Mutating a nanobody against Rossellomorea signal peptidase I

The target is signal peptidase I from Rossellomorea, possibly just one domain of it: MLANQEAIHLISNVMKKHKWIDLLAQGTSMFPYIQDGDVCTFVTCSPAELQKGDTALYHTVQGKLVTHRFVKQQTINEDTFYIFKGDTNLGFDEPVGDQQIVGKLIYIKRRRRRISAESVRSILWSKAILLLPYLSQWLRSYLNSRDTVRN

The starting binder is a 123-residue nanobody (VHH): EVQLVESGGGLVQAGGSLRLSCAASGFTFDDLFTGWYRQAPGKQRVVVASILNKDRTTYSNSVKGRFTISRDNAKNTVYLQMNSLKPEDTAVYYCAKFKVSVGTVTIKPGGYWGQGTQVTVSS

Structure prediction before any mutation:
Amino acid sequence: MLANQEAIHLISNVMKKHKWIDLLAQGTSMFPYIQDGDVCTFVTCSPAELQKGDTALYHTVQGKLVTHRFVKQQTINEDTFYIFKGDTNLGFDEPVGDQQIVGKLIYIKRRRRRISAESVRSILWSKAILLLPYLSQWLRSYLNSRDTVRN
Amino acid sequence: EVQLVESGGGLVQAGGSLRLSCAASGFTFDDLFTGWYRQAPGKQRVVVASILNKDRTTYSNSVKGRFTISRDNAKNTVYLQMNSLKPEDTAVYYCAKFKVSVGTVTIKPGGYWGQGTQVTVSS
Repeated sequence: MLANQEAIHLISNVMKKHKWIDLLAQGTSMFPYIQDGDVCTFVTCSPAELQKGDTALYHTVQGKLVTHRFVKQQTINEDTFYIFKGDTNLGFDEPVGDQQIVGKLIYIKRRRRRISAESVRSILWSKAILLLPYLSQWLRSYLNSRDTVRN
Repeated sequence: EVQLVESGGGLVQAGGSLRLSCAASGFTFDDLFTGWYRQAPGKQRVVVASILNKDRTTYSNSVKGRFTISRDNAKNTVYLQMNSLKPEDTAVYYCAKFKVSVGTVTIKPGGYWGQGTQVTVSS
């Protein structure tokens, strides 16, 4: 049994009723755009309206919540799947079905700052990280080195 | 470490009321989502009410208008007030709390669950 199906159902109910949710970010796969401890604001979205470079919230079949960068749609046997990538990841996530997509990122709240997903800096970063795969590679190396020193 | 203790269940006549409590230890109230779930005999466990930060709430259609979820942060306790109880509300009621995090990380699997409290509504 997937241990988090109950949490996913709860979050889906929140999104259906309230249309937005704030969730705490943990980890480094969207570093430096989303940093550990940031509070991310997601709104409901139509999966078909996602644009390349948008950051979206989806759940896995194992009941995990992931927020990664949308890359493209992919059609397999007349079914549409959505392809995502973490900014520091070298590969794509497993394909995501439309019912797995929970929402789209609009704000990142970090201490005293609020970063809009529609800001020029956010858009330029989204273009750079998707166009320059070596950037993801460099970030992964930097994080590995940084985490070794901190441990 | 993190422990949830439900209380307030029991036997009640149809039309009656019960108030369930979920007392928590070992974590802060603001960084967890709380849900009340129930499991009727032979059925899957389903969410009936939830409460988030800033007191945003949800209810299943079967309990909307009859049940009220609330919390007391000073006591680290979440309540489910159940009014106008019906025999179909008979179930084991569970409190669950989830540390929900996203993005560059995945949500922590499992969540924290209480042992459950039996609610029986007689006709």

Numbering runs sequentially along each chain and follows no antibody scheme. The site on the target combines an N-terminal helical stretch (Ala3 to His18), a strand (Trp20 to Ala25), the loop at Gln26, and further strand residues at Leu57 and Lys64 to Thr67. At the start, the binder's CDR1 and CDR2 sit where the helix meets the first strand, its framework meets target Glu6, and its CDR3 reaches from the helix across to the strands and loop.

All structures and effects here come from computation, and none is measured experimentally. Each variant is built on the best design so far and compared with it.

1. Arg56Pro is predicted to impair binding severely. In CDR2, Arg56 lies against target His18 and Trp20 and hydrogen bonds to the Trp20 backbone. The variant has no reliable pose, but proline cannot donate that bond, has little reach and restricts the backbone, any of which could matter. Arg56 stays.

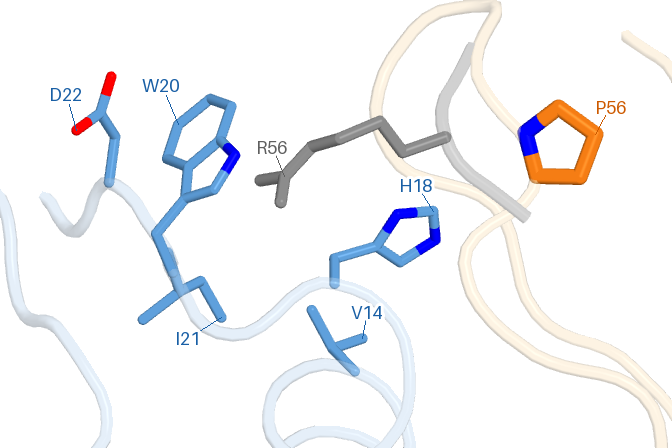
Arg56Pro laid onto the earlier design's pose, with the old side chain gray, the new one orange, and target residues including His18 and Trp20 blue. In every panel, a dashed line is a polar contact in that particular model; only those that persist from model to model count as bonds in the text.

2. Gly103Leu: a worse predicted binder. Gly103 in CDR3 only grazes target Leu65, Val66 and Thr67. Leucine might seem a good match for such nonpolar neighbors, but the modelled complex becomes uncertain. The loop may lack room for a side chain here, so glycine remains.

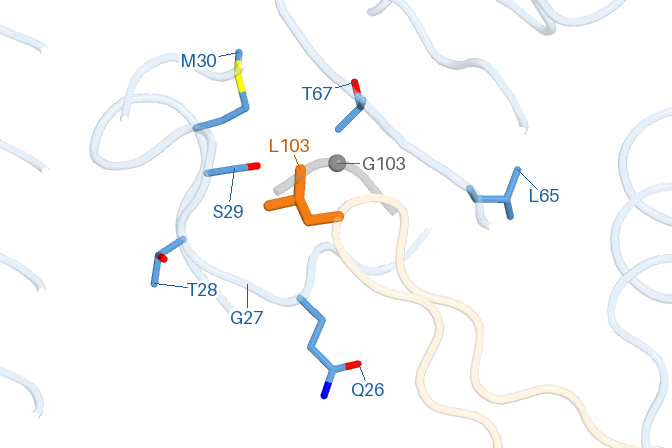
Gly103Leu near target Gln26 to Met30, Leu65 and Thr67.

3. Ser101Gly with Gly103Asp leaves the nanobody a much weaker binder in the prediction. Ser101 in CDR3 rests on target Gln26 and hydrogen bonds to it. The pair removes that side chain and adds a charge at binder position 103, close to target Leu65. With two mutations and no dependable pose, the blame cannot be divided, and both are dropped.

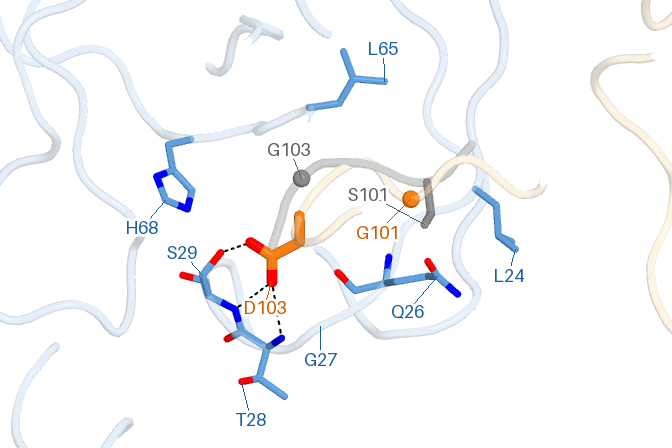
Ser101Gly and Gly103Asp with target residues including Leu24, Gln26 and Leu65.

4. Gly103Val appears detrimental to predicted binding. Glycine's light contact with target Leu65 to Thr67 gives way to an unresolved pose. As with leucine, this suggests that the loop needs glycine's small size or backbone freedom more than extra hydrophobic surface. The starting design stands.

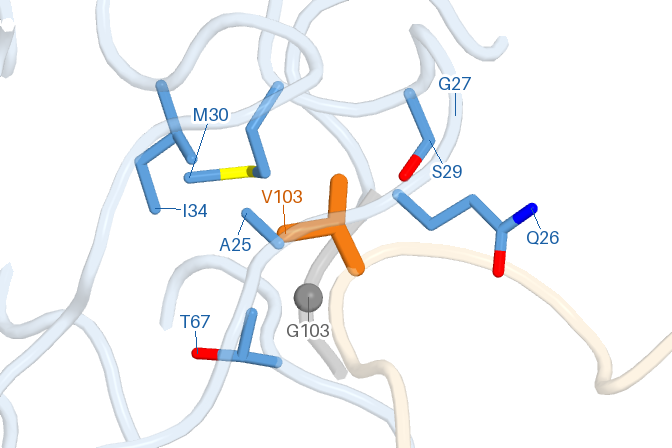
Gly103Val among target residues including Ala25, Gln26 and Thr67.

5. Looking at Val102Tyr, the computed binding verdict is unfavorable. Val102 in CDR3 nestles among target Leu23, Phe42, Leu57, Leu65 and Thr67, while its backbone hydrogen bonds to those of target Leu24 and Gln26. The variant cannot be placed with confidence, but tyrosine is probably too large for this mostly nonpolar pocket. Valine is retained.

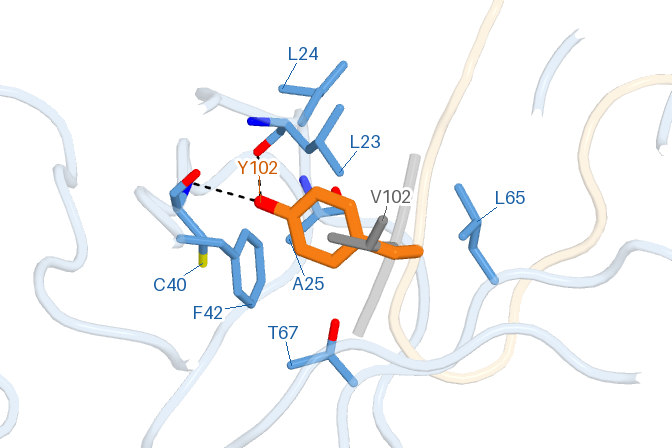
Val102Tyr with target residues including Leu23, Phe42, Leu65 and Thr67.

6. Val100Ile with Ile107Pro appears to impair binding in the model. Both positions make hydrophobic contacts from CDR3, Val100 with target Ile11 and Ile107 with target Leu65. Either contact could be disturbed, though there is no trustworthy new structure to check. The pair is not kept.

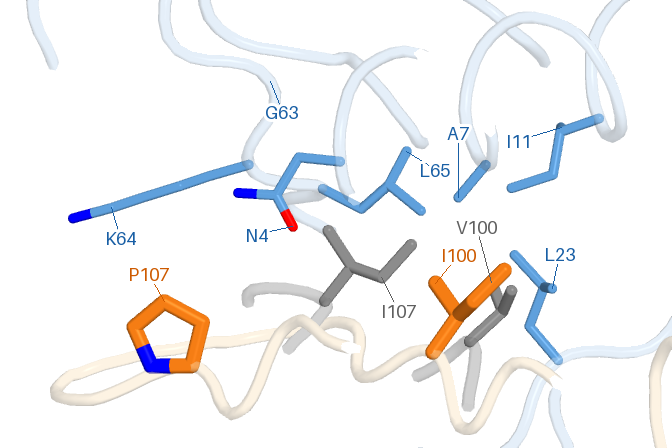
Val100Ile and Ile107Pro with target residues including Ile11, Leu23 and Leu65.

7. Ile107Pro alone: a worse binder by prediction, so it is set aside. The pose is again uncertain. In this design Ile107 leans on target Leu65, and a shorter, more constrained proline plausibly gives up that packing.

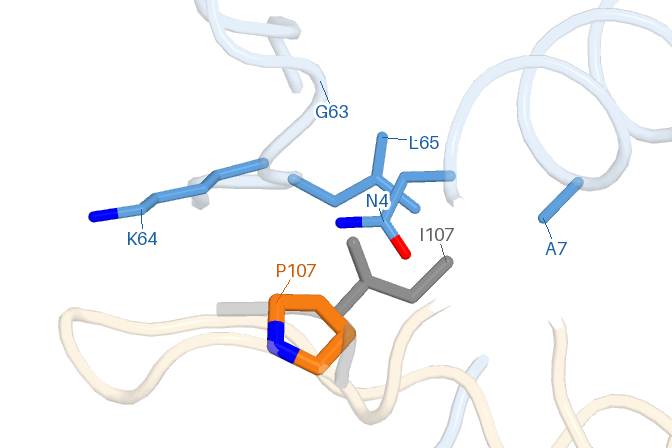
Ile107Pro near target Asn4, Ala7 and Gly63 to Leu65.

8. Val105Tyr is expected to leave the nanobody about as good a binder. Val105 in CDR3 sits against target Gln26, whereas tyrosine only brushes it. That side-chain contact seems to contribute little, and the ring finds no new partner. The starting design is still the best so far.

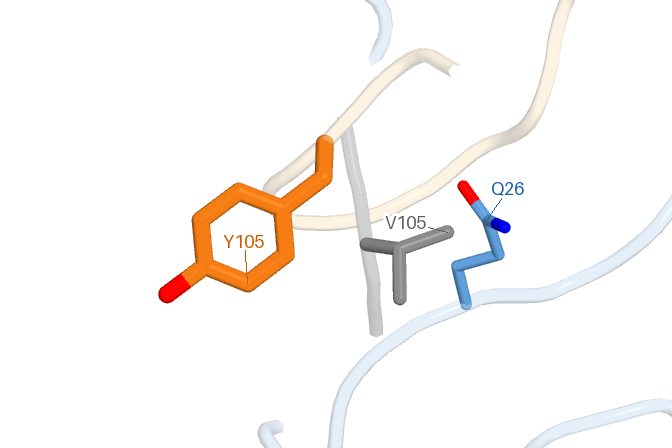
Val105Tyr beside target Gln26, with the old binder laid onto the new pose.

9. Phe98Tyr appears detrimental to modelled binding. Phe98 in CDR3 covers Glu6, Ala7 and Leu10 on the target helix. Tyrosine adds only a hydroxyl, yet no convincing pose emerges. One possibility is that the polar group would be buried without a partner. Phenylalanine stays.

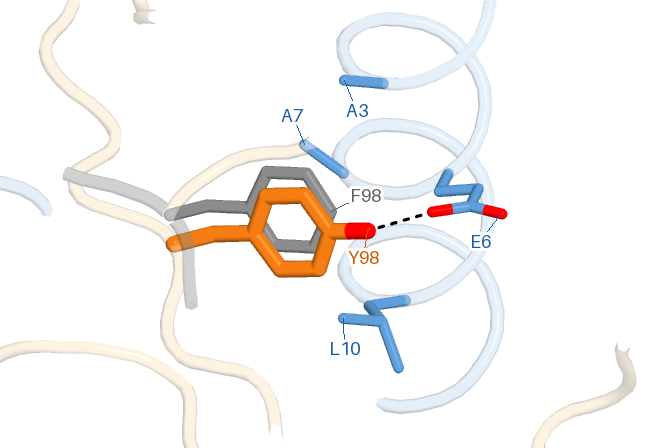
Phe98Tyr with target Ala3, Glu6, Ala7 and Leu10.

10. For Leu52Phe, the predicted binding verdict is favorable. Leu52 in CDR2 touches target Val14 and Ile21, and phenylalanine keeps only Ile21. Elsewhere, binder Phe33 trades target Leu23 for Val14, binder Ser101 gains target Leu24, and binder Ser50 loses target Leu10. The hydrogen bond from framework Tyr37 moves from the backbone of target Glu6 to its side chain. The benefit may therefore come from the larger ring reseating the interface. This becomes the best design so far.

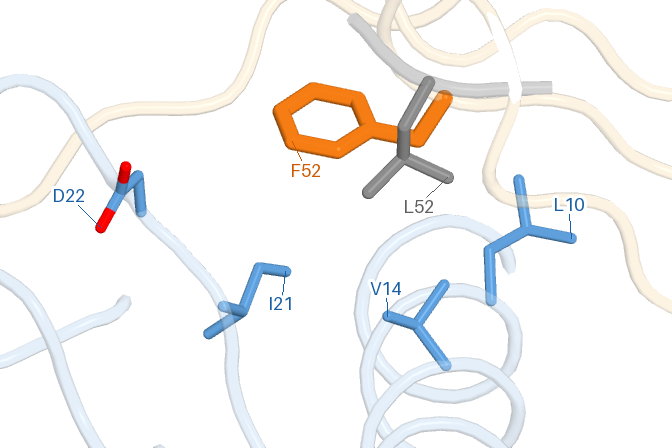
Leu52Phe with target Leu10, Val14, Ile21 and Asp22.

11. Ser101Pro is predicted to impair binding severely. Ser101 now contacts target Leu24 as well as Gln26, and still hydrogen bonds to the latter. The variant has no credible pose. Proline may distort the backbone just where binder Val102 pairs with the target strand, and serine is kept.

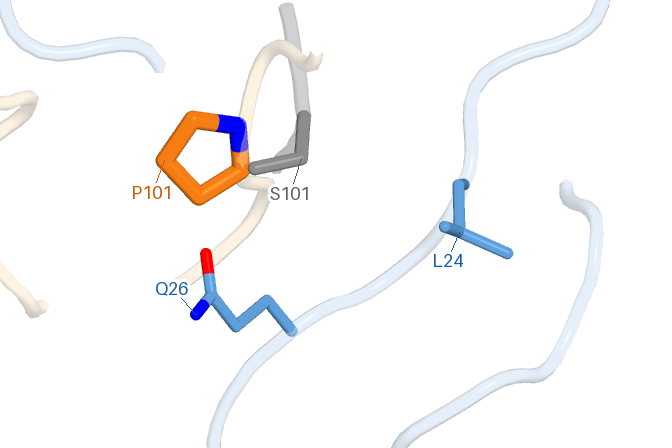
Ser101Pro beside target Leu24 and Gln26.

12. Val100Ile: a far worse predicted binder, and it is discarded. Val100 packs against target Ile11, and isoleucine is only one carbon larger. Tight space is a possible cause, but the new pose is unreliable and the contacts do not explain so large a loss.

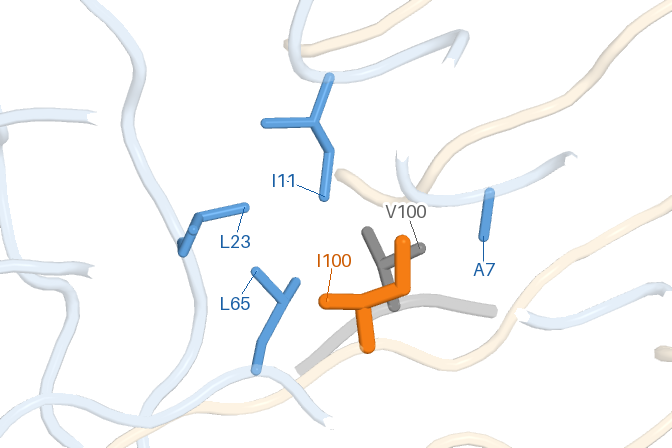
Val100Ile with target Ala7, Ile11, Leu23 and Leu65.

13. Phe52Asn leaves the nanobody a much weaker binder in the model. Phe52 rests on target Ile21, and with asparagine the complex is no longer well defined. A small polar amide is presumably a poor partner for a surface that accepts leucine and phenylalanine. Phe52 remains.

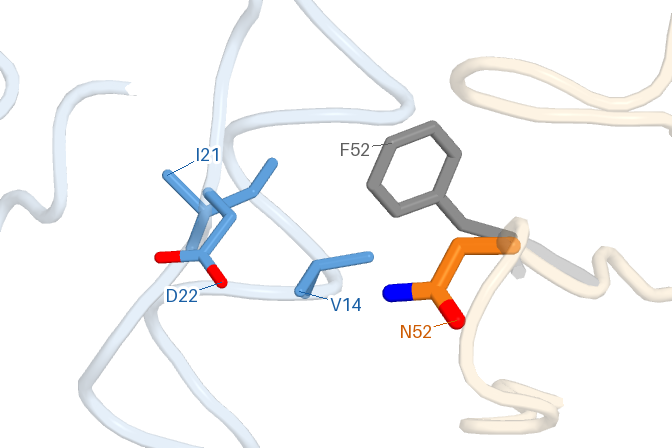
Phe52Asn laid onto the earlier design's pose, with target Val14, Ile21 and Asp22.

14. Asp31Asn with Arg56Gln appears beneficial to predicted binding. In CDR1, Asp31 has no stable target contact, while Asn31 meets target Leu24 and hydrogen bonds to its backbone, plausibly through the donor group that aspartate lacks. Gln56 keeps arginine's packing against target Val14, His18 and Trp20, and restores the bond to the Trp20 backbone that Arg56 no longer makes in the Phe52 design. Binder Phe33 loses target Ile21, and binder Val100 loses target Ile11. Either new amide could account for the gain, and both are carried forward.

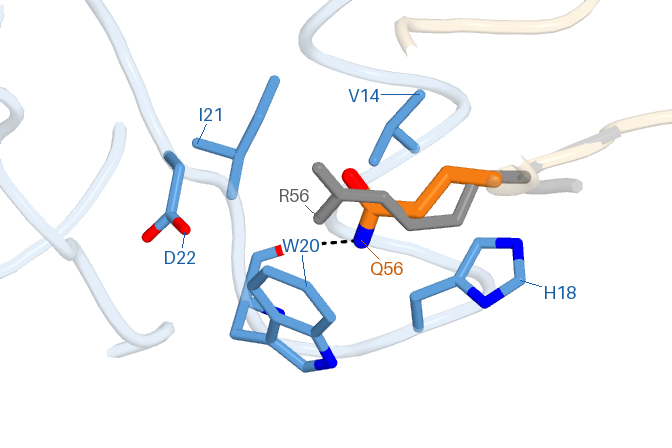
Arg56Gln with target residues including Val14, His18 and Trp20.

15. Looking at Ser101Phe with Gly110Asn, the computed binding verdict is about neutral. Phe101 still lies against target Leu24 and Gln26 but loses serine's hydrogen bond. Farther along CDR3, Gly110 skims target Met1 and Ala3, and Asn110 skims only Ala3. The ring's packing may offset the lost bond, although the two mutations could also mask each other. Neither is adopted.

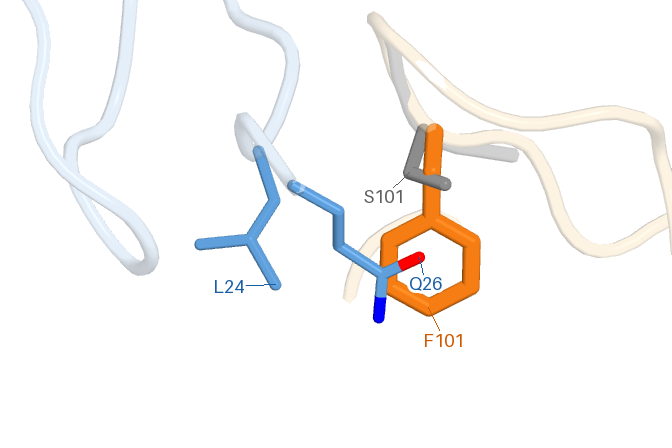
Ser101Phe beside target Leu24 and Gln26.

16. Ile107Pro, made on the current background, is predicted to improve binding. Neither residue holds a steady target contact here, so contacts do not explain the gain. Unlike in variant 7, isoleucine has no packing against target Leu65 to lose, and proline may now help by stiffening CDR3. The mutation joins the best design so far.

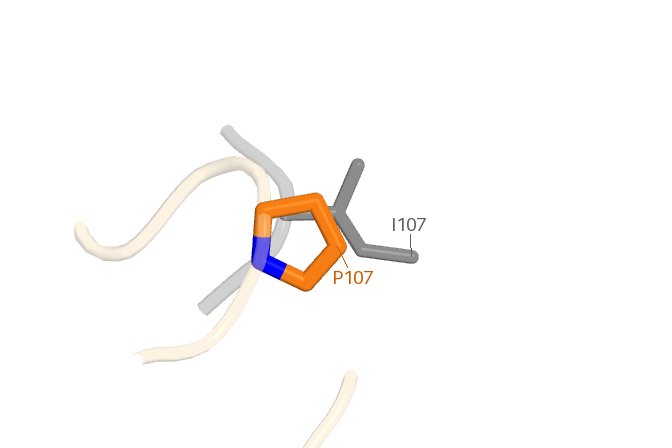
Ile107Pro, with no target residue close enough to be drawn.

17. Ser101Pro on the Pro107 background: a far worse predicted binder. Serine's contacts with target Leu24 and Gln26 again give way to an uncertain pose. Since phenylalanine is tolerated in variant 15 without the hydrogen bond, proline's backbone constraint is the likelier problem. Ser101 stays.

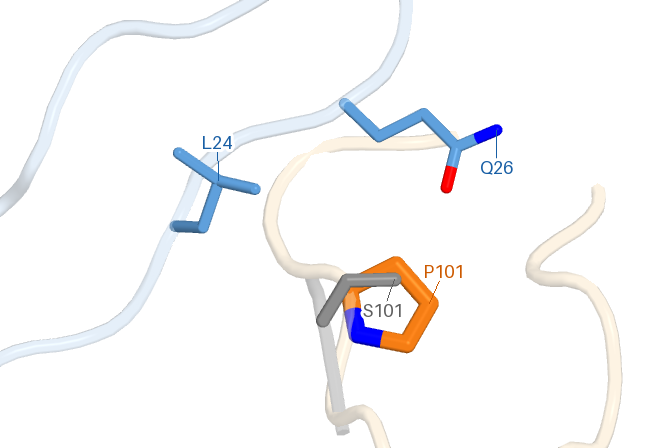
Ser101Pro with target Leu24 and Gln26.

18. Phe52Ile with Val102Ile leaves the nanobody a weaker binder by prediction. Phe52 by now reaches target Ile21 and Leu23, while Ile52 reaches only Ile21. Ile102 preserves the backbone bonds and adds target Ala25, Cys40 and Phe42, but loses target Leu57 and Leu65. The missing ring, the shift within the pocket or both could be responsible. Neither mutation is kept.

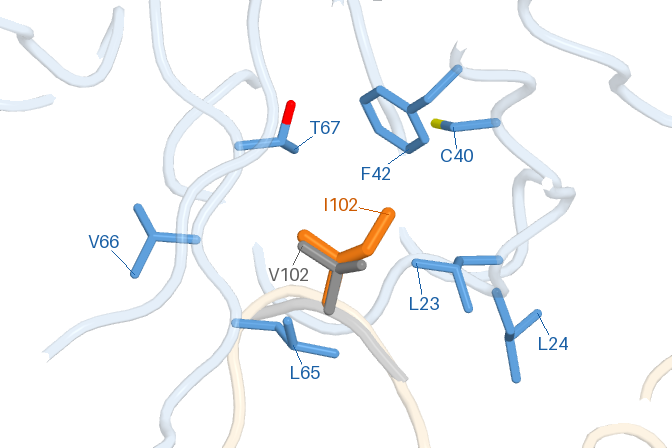
Val102Ile with target residues including Leu23, Cys40, Phe42 and Leu65.

The best design overall is variant 16, which carries Asp31Asn, Leu52Phe, Arg56Gln and Ile107Pro. Its interface is modelled with confidence, and it is predicted to bind far better than the starting nanobody.

Its sequence is: EVQLVESGGGLVQAGGSLRLSCAASGFTFDNLFTGWYRQAPGKQRVVVASIFNKDQTTYSNSVKGRFTISRDNAKNTVYLQMNSLKPEDTAVYYCAKFKVSVGTVTPKPGGYWGQGTQVTVSS

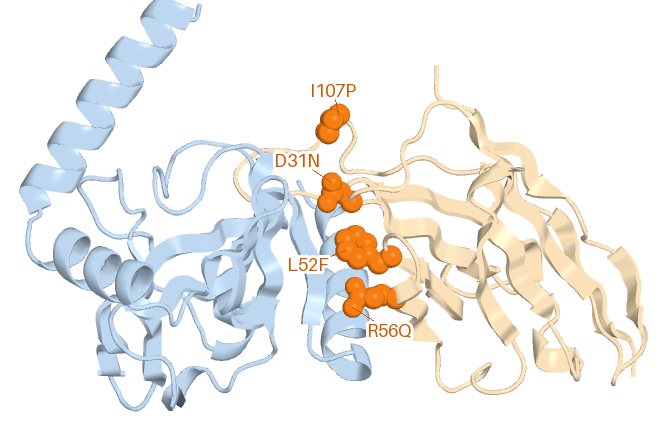
The whole final complex, with the target pale blue, the binder pale orange and the side chains that differ from the start as orange spheres.

So what does this target want? At its strands and loop, the predictions favor a CDR3 that pairs backbone to backbone, with binder Val102 bonding to target Leu24 and Gln26 and binder Gly103 to target Leu65. Compact valine suits the pocket around target Leu23, Leu57 and Leu65, and glycine outperforms the replacements tried at binder position 103. On either side, the small polar Ser101 and Thr104 hydrogen bond to target Gln26, though the serine's bond seems replaceable.

Along the helix and adjoining strand, the predictions favor aromatic binder residues: Phe33 on target Leu10, Ile11 and Val14, Phe98 on target Glu6 and Leu10, Phe52 on target Ile21 and Leu23, and Tyr37 bonding to target Glu6. Neutral amides at binder positions 31 and 56, tested only together, are favored beside target Leu24 and Trp20. In the final model Gln56 keeps its hydrogen bond, while Asn31 keeps only its packing.

In the binder, the predictions argue against proline at 56 or 101, larger side chains at 100, 102 or 103, a small polar residue at 52, and an added hydroxyl at 98. Proline at 107 is favored only in the background where isoleucine has already lost its target contact, so a rejected mutation can be worth retesting once the interface has shifted.